# Side-chain edits in a minibinder against a cassava Bet v I/major latex protein

The starting design is a 78-residue minibinder modelled against a Bet v I/major latex protein domain-containing protein from Manihot esculenta. Its third strand pairs with a strand near the target's N-terminus, while its helices meet a loop and helix near the C-terminus.

Target sequence: MTLWGKLEAQFEIDAPADQFHDVFSCRPHHISNMSPHKVQGYDLLEGEWGKEGAIVCWKYLHDGSAKVAKEIVETIDDVNLLTVFKVFGGDLLKEYKSFKLTVQVTPKGKGSVVRWTLEYKKIHENIRDPYSLLELIVNFSKDVSAHLVKGQKK

Starting binder sequence: GDEISDGVTPNQRALAEKLARELSRISGDPVTRVDVRLLTPVRISFRFTTPSGDSITFEKEGDTPEDLDRQVEFRANR

Computed backbone of the complex, before any changes:
């Protein structure tokens, strides 16, 4: 029995698409400076920032407590401005057999459209779909965009 | 307007309505449009749109059409 699900959010931001993509693909360790109340850190455990195959530890605040996700940066596509993180350890695997996060950003006017996709299999059918995690991700994405816009306006 | 594909079951409609209420509560933005589509006999898509044009899409897949219906019914009743 598959307990497969996919949740996707699409929303507009003011930051340029290439700058937003650069944060998530190449320098996610800067996110804790941009959204410190939601993201405690991104640590490099193995490999190099900006390279496929890098192993990172995402540290975040969710549901009133600190959580960690150990992820492989599975894909960096600089043409389509897309990054894929595959979870292999941490708190998400207490609820999900598999969990993958994809962010893609597309230019729109002077800003962008961000698409976050969570693809997962639940360990049991009573496990909730990760709506609140998706909301957290959308919210810190907006904090990242706001930070990038302030830096550009000087 | 909501847009519902032909062949959407009553359980699928019930789940769509439940999810729209849940997402409206979680986000604080009212869902104003719900689109439900069977992508394949075993895969269903629900898309929820807010007044700003932002959207949430939920997809679910079963092993068979019957398994999909069972999963949808289970979620709609929880």

Binder Ser55, Thr57 and Glu59 form backbone hydrogen bonds with target Gln10, Glu8 and Lys6. The binder's first helix rests against target Tyr131 and Glu135, and its second faces the acidic target loop residues Glu125 and Asp129. All structures and binding effects described here are predicted by computation, not measured in a laboratory.

Each variant makes one edit to the binder and is compared with the current lead, initially the starting design.

Variant 1. Isoleucine 26 to valine shortens a first-helix side chain that lies against target Glu135. Predicted binding is essentially unchanged. Valine keeps that contact, and binder Arg78 gains a hydrogen bond to the backbone of target Asn126. The extra carbon of isoleucine appears dispensable, but an edit that only matches the current lead is not carried forward.

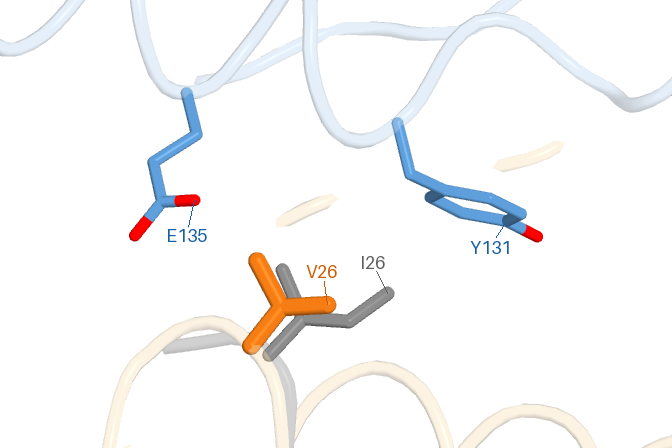
Isoleucine 26 to valine beside target Tyr131 and Glu135, with the old side chain gray, the new one orange and target residues blue. Here and below, any dashes link polar atoms that lie close in one sampled model; the text counts only contacts that most of the models share.

Variant 2. Glutamate 61 to tryptophan replaces a third-strand residue resting on target Trp4. The modelled interface deteriorates. The new ring touches target Trp4, Gly5 and Lys6, but binder Arg43 and Glu59 lose their packing with Trp4, as does binder Asp63 with target Thr2. The bulky ring probably displaces its neighbours, at a cost that new contacts elsewhere do not repay.

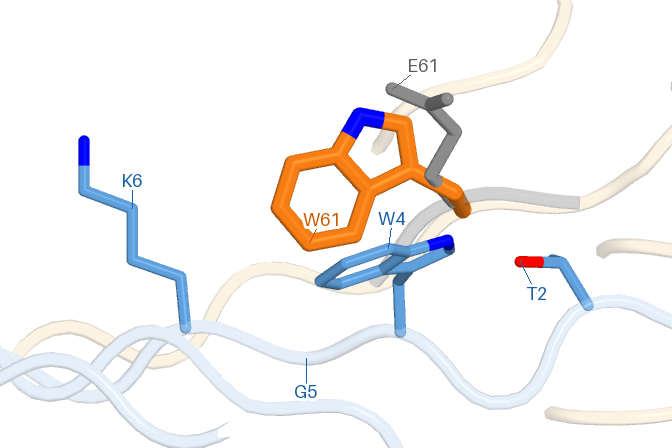
Glutamate 61 to tryptophan, with target Thr2, Trp4, Gly5 and Lys6.

Variant 3. Threonine 57 to histidine alters a third-strand residue whose backbone pairs with target Glu8. Predicted binding is weaker. The pairing survives, and contacts appear elsewhere, including a salt bridge from binder Lys60 to target Asp129. These changes do not explain the loss, although a ring may fit this site poorly.

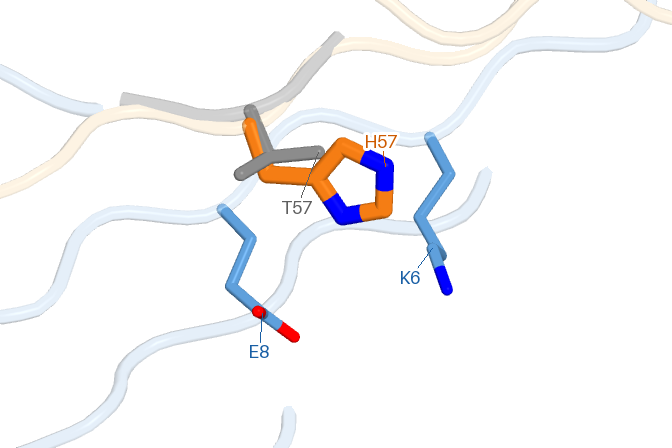
Threonine 57 to histidine, near target Lys6 and Glu8.

Variant 4. Phenylalanine 58 to tyrosine adds a hydroxyl to a third-strand ring lying against target Leu7 and Asp129. There is no clear predicted gain or loss. Tyrosine retains the packing and hydrogen-bonds to Asp129, a bond that may only offset the cost of removing water from the polar groups.

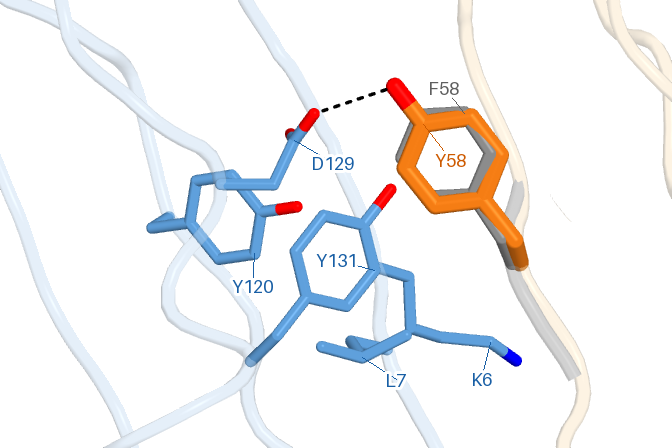
Phenylalanine 58 to tyrosine, among target Leu7, Tyr120, Asp129 and Tyr131.

Variant 5. Glutamate 59 to aspartate shortens a third-strand residue that touches target Trp4 and holds target Lys6 through backbone pairing and a salt bridge. Predicted binding holds steady. Aspartate preserves these interactions, and binder Arg43 no longer sits close to the like-charged Lys6. Either acid seems long enough to reach the lysine.

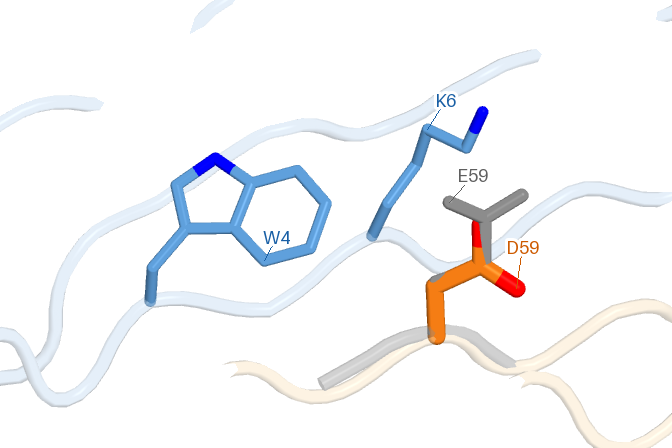
Glutamate 59 to aspartate, beside target Trp4 and Lys6.

Variant 6. Aspartate 67 to glutamate lengthens a second-helix residue that only grazes target Met1 and Thr2. The modelled interface is about as favorable as before. Glutamate merely brushes Met1, suggesting that this position is too peripheral for the added length to matter.

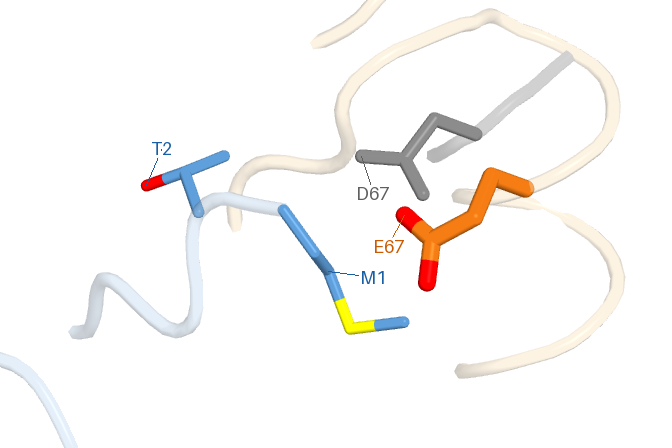
Aspartate 67 to glutamate, with target Met1 and Thr2.

Variant 7. Leucine 19 to alanine trims a first-helix side chain that leans on target Tyr131. Predicted binding is reduced. Alanine makes no lasting contact with the target, although binder Lys60 gains a salt bridge to target Asp129. The likely cause is lost hydrophobic cover over the tyrosine ring.

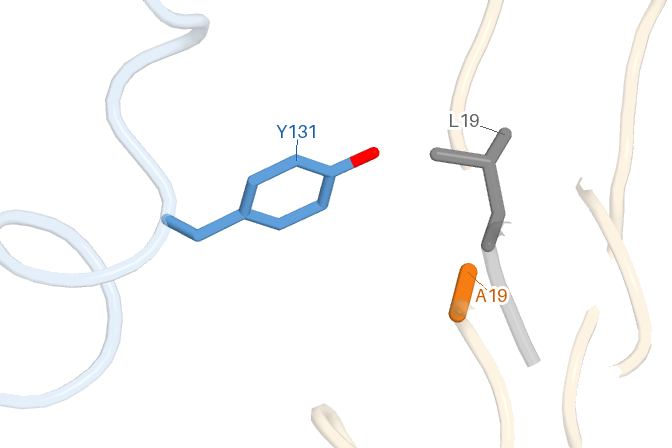
Leucine 19 to alanine, shown with target Tyr131.

Variant 8. Arginine 70 to tyrosine replaces a second-helix residue that forms a salt bridge with target Glu125. Predicted binding stays about the same. The tyrosine finds no steady partner, and other contacts shift: binder Ile56 meets target Tyr131 in place of binder Leu19, and binder Lys60 takes over from binder Asp63 in bonding to the backbone of target Thr2. The salt bridge may contribute little, or these shifts may compensate.

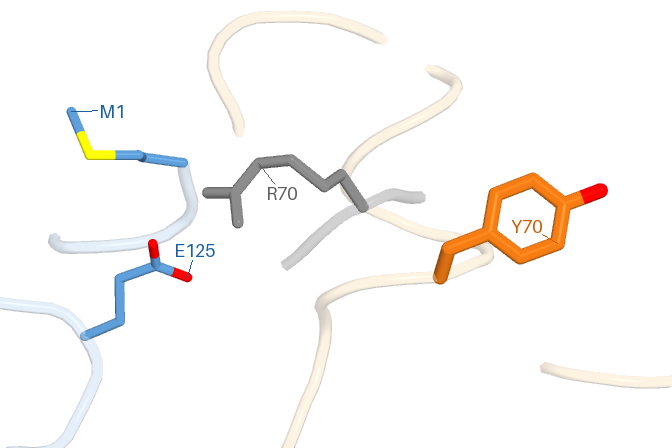
Arginine 70 to tyrosine, with target Met1 and Glu125.

Variant 9. Glutamate 61 to histidine puts a small aromatic ring at the strand position touching target Trp4. The result is a predicted loss. Histidine still touches Trp4, but binder Arg43 no longer does. Tryptophan at position 61 removes the same contact, so rings here may disturb the neighbouring packing.

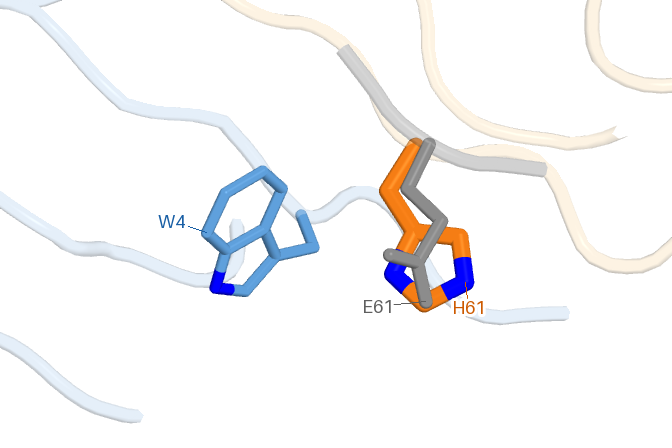
Glutamate 61 to histidine, beside target Trp4.

Variant 10. Glutamate 22 to tryptophan enlarges a first-helix residue in marginal contact with target Tyr131. Predicted binding shows little change. Tryptophan lies against Tyr131 and hydrogen-bonds to target Glu135. Other contacts also form, but binder Leu23 loses Tyr131 and binder Phe74 loses target Glu125, so the gains and losses plausibly cancel.

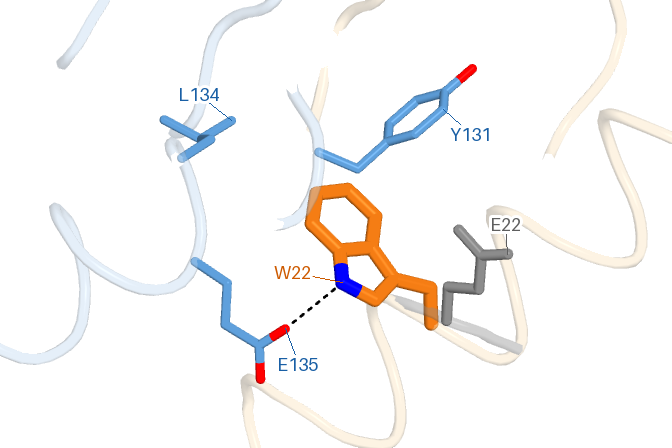
Glutamate 22 to tryptophan near target Tyr131, Leu134 and Glu135, with the old binder overlaid on the new pose.

Variant 11. Isoleucine 26 to tryptophan places a large ring where the first helix meets target Glu135. The modelled interface neither improves nor deteriorates. Tryptophan keeps the contact and adds a hydrogen bond to Glu135, while binder Phe74 and Arg78 engage target Asn126. Competition from water may limit the value of the new bonds.

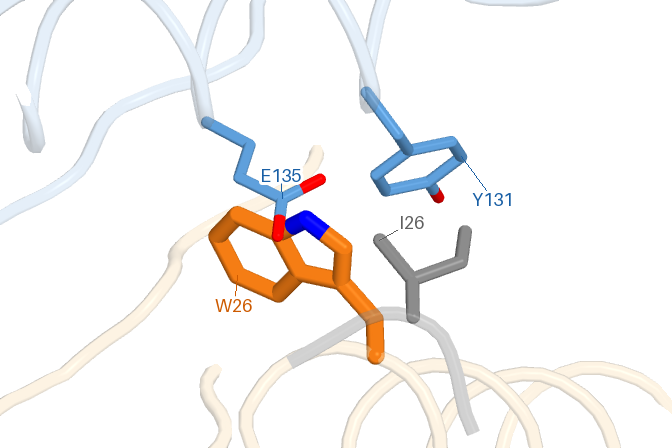
Isoleucine 26 to tryptophan, with target Tyr131 and Glu135.

Variant 12. Glutamate 61 to lysine reverses the charge of the strand residue beside target Trp4. Predicted binding is comparable to that of the current lead. Lysine lies against Trp4 without dislodging binder Arg43. Together with the tryptophan and histidine variants, this suggests that a flexible, unbranched shape matters more here than charge.

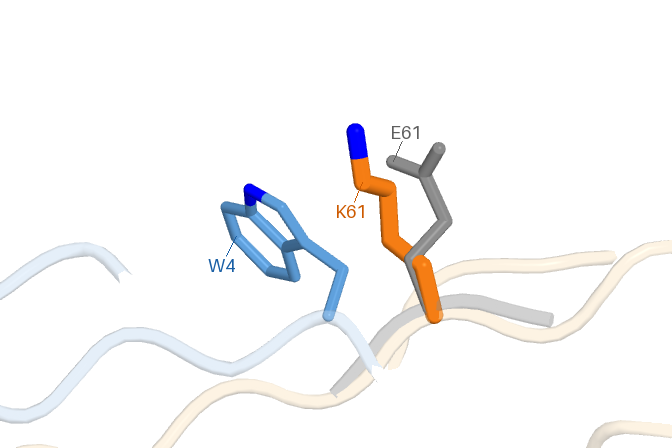
Glutamate 61 to lysine, next to target Trp4.

Variant 13. Leucine 23 to phenylalanine introduces an aromatic ring at a first-helix position touching target Tyr131. Predicted binding is stronger, and this variant becomes the current lead. Phenylalanine has the same partner, so the contacts alone do not explain the gain. Its broad, flat surface may fit the tyrosine ring more closely than leucine does.

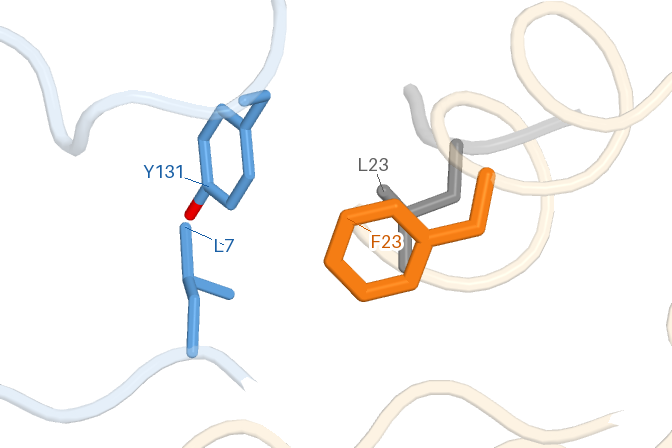
Leucine 23 to phenylalanine, with target Leu7 and Tyr131.

Variant 14. Arginine 75 to leucine removes a charge from the second helix. In the current lead, this arginine forms a salt bridge with target Asp129 and both touches and hydrogen-bonds to target Tyr131. The modelled interface improves, and Leu75 joins Phe23 in the current lead. Leucine only skims Asp129, which now pairs with binder Lys60, while binder Arg78 approaches the like-charged target Arg128. Leucine may spare the cost of partly burying arginine while lysine satisfies the acid. The Lys60 bridge is unlikely to be the whole reason, since it also forms in variants 3 and 7.

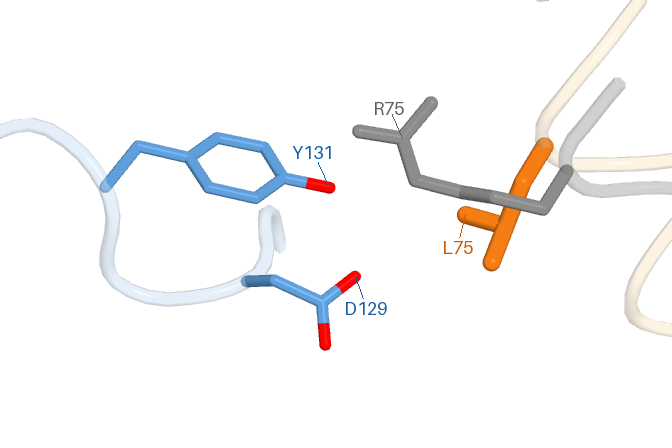
Arginine 75 to leucine, near target Asp129 and Tyr131.

Variant 15. Isoleucine 26 to leucine moves the branch point of a first-helix side chain that now contacts target Tyr131 and Glu135. Predicted binding is effectively unchanged. Leucine keeps both partners and reaches target Ser132, but binder Phe23 loses its contact with target Leu7. The exchange appears even, consistent with the tolerance for valine and tryptophan here.

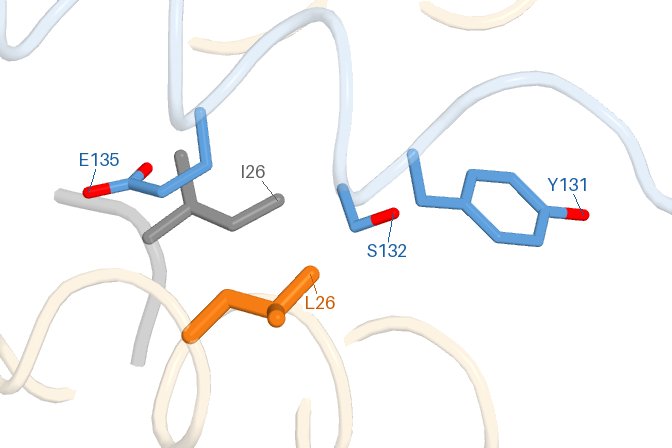
Isoleucine 26 to leucine, beside target Tyr131, Ser132 and Glu135.

Variant 16. Threonine 57 to aspartate puts an acid at the strand position paired with target Glu8. No appreciable change in predicted binding follows. The backbone pairing persists despite the neighbouring negative charges. Set against the histidine variant, this hints that compact size matters more here than charge or branching.

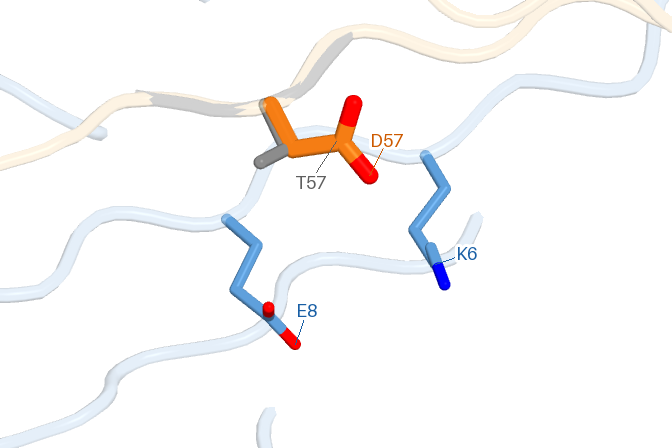
Threonine 57 to aspartate, with target Lys6 and Glu8.

Variant 17. Aspartate 54 to glutamate extends a third-strand residue that touches target Phe11 and hydrogen-bonds to the backbone of target Glu12. Predicted binding remains level. Glutamate stays against Phe11 but gives up the hydrogen bond, which therefore seems to contribute little.

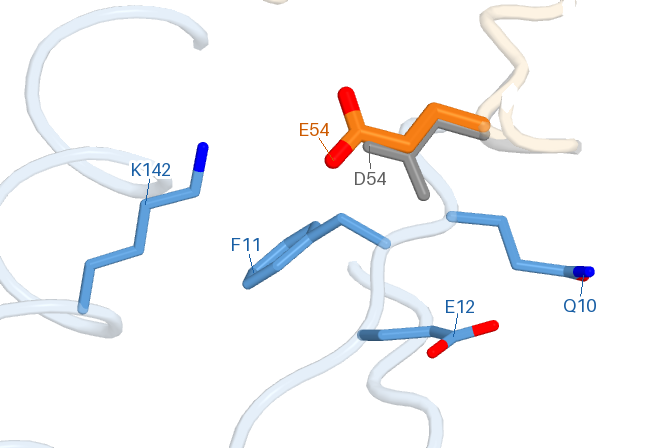
Aspartate 54 to glutamate, among target Gln10, Phe11, Glu12 and Lys142.

Variant 18. Isoleucine 56 to tryptophan enlarges a third-strand side chain resting on target Ala9. The variant roughly matches the current lead in predicted binding. Tryptophan keeps Ala9 and extends to Leu134 and Val138 on the target helix, while binder Lys60 meets target Gly5. There appears to be room for the ring, but the contacts do not show why the added packing brings no benefit.

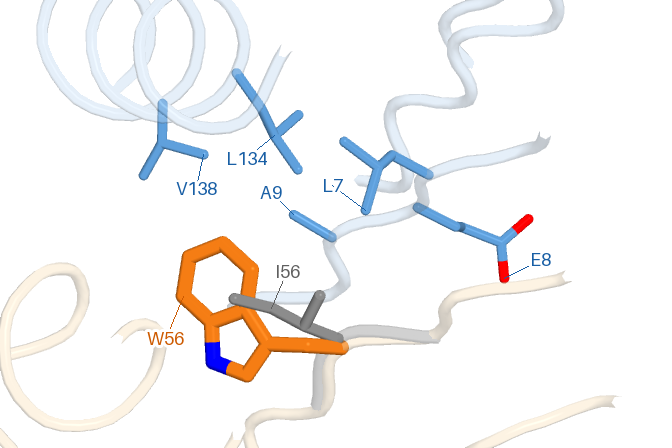
Isoleucine 56 to tryptophan, with target Leu7, Ala9, Leu134 and Val138.

Variant 19. Arginine 70 to alanine truncates the second-helix residue that pairs with target Glu125. Predicted binding is much the same. Alanine has no persistent target contact, and binder Asp63 loses its hydrogen bond to the backbone of target Thr2. Since tyrosine is also tolerated at position 70, the salt bridge is probably dispensable.

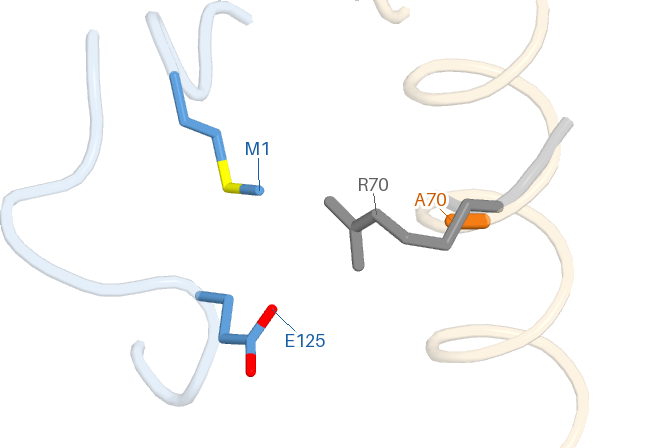
Arginine 70 to alanine, shown with target Met1 and Glu125.

The best design overall is variant 14, which carries leucine 23 to phenylalanine and arginine 75 to leucine. Its predicted binding is far stronger than that of the starting design, and its interface is modelled with confidence.

Final binder sequence: GDEISDGVTPNQRALAEKLAREFSRISGDPVTRVDVRLLTPVRISFRFTTPSGDSITFEKEGDTPEDLDRQVEFLANR

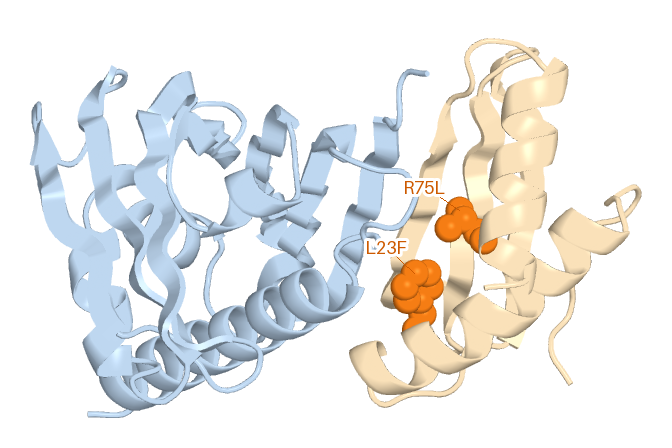
The whole final complex, with the target pale blue, the binder pale orange and the edited side chains Phe23 and Leu75 as orange spheres.

Against this target, the predictions favor a binder that pairs its backbone with target Lys6, Glu8 and Gln10 and surrounds target Tyr131 with substantial hydrophobic side chains. Binder Leu19, Phe23, Ile26 and Phe58 supply that cover, and both phenylalanines also reach target Leu7. Leucine is preferred to alanine at binder position 19, and phenylalanine to leucine at 23. Near target Asp129, the preferred arrangement is leucine instead of arginine at binder position 75, with binder Lys60 providing the countercharge.

Along the binder's pairing strand, the predictions accept either acid at 54 and 59, isoleucine or tryptophan at 56, a compact residue at 57, phenylalanine or tyrosine at 58, and a flexible chain of either charge at 61. They disfavor histidine at 57 and rings at 61, where packing around target Trp4 appears easily disturbed. Binder positions 26 and 70 tolerate varied side chains, and tryptophan at 22, 26 or 56 adds contacts without a predicted gain.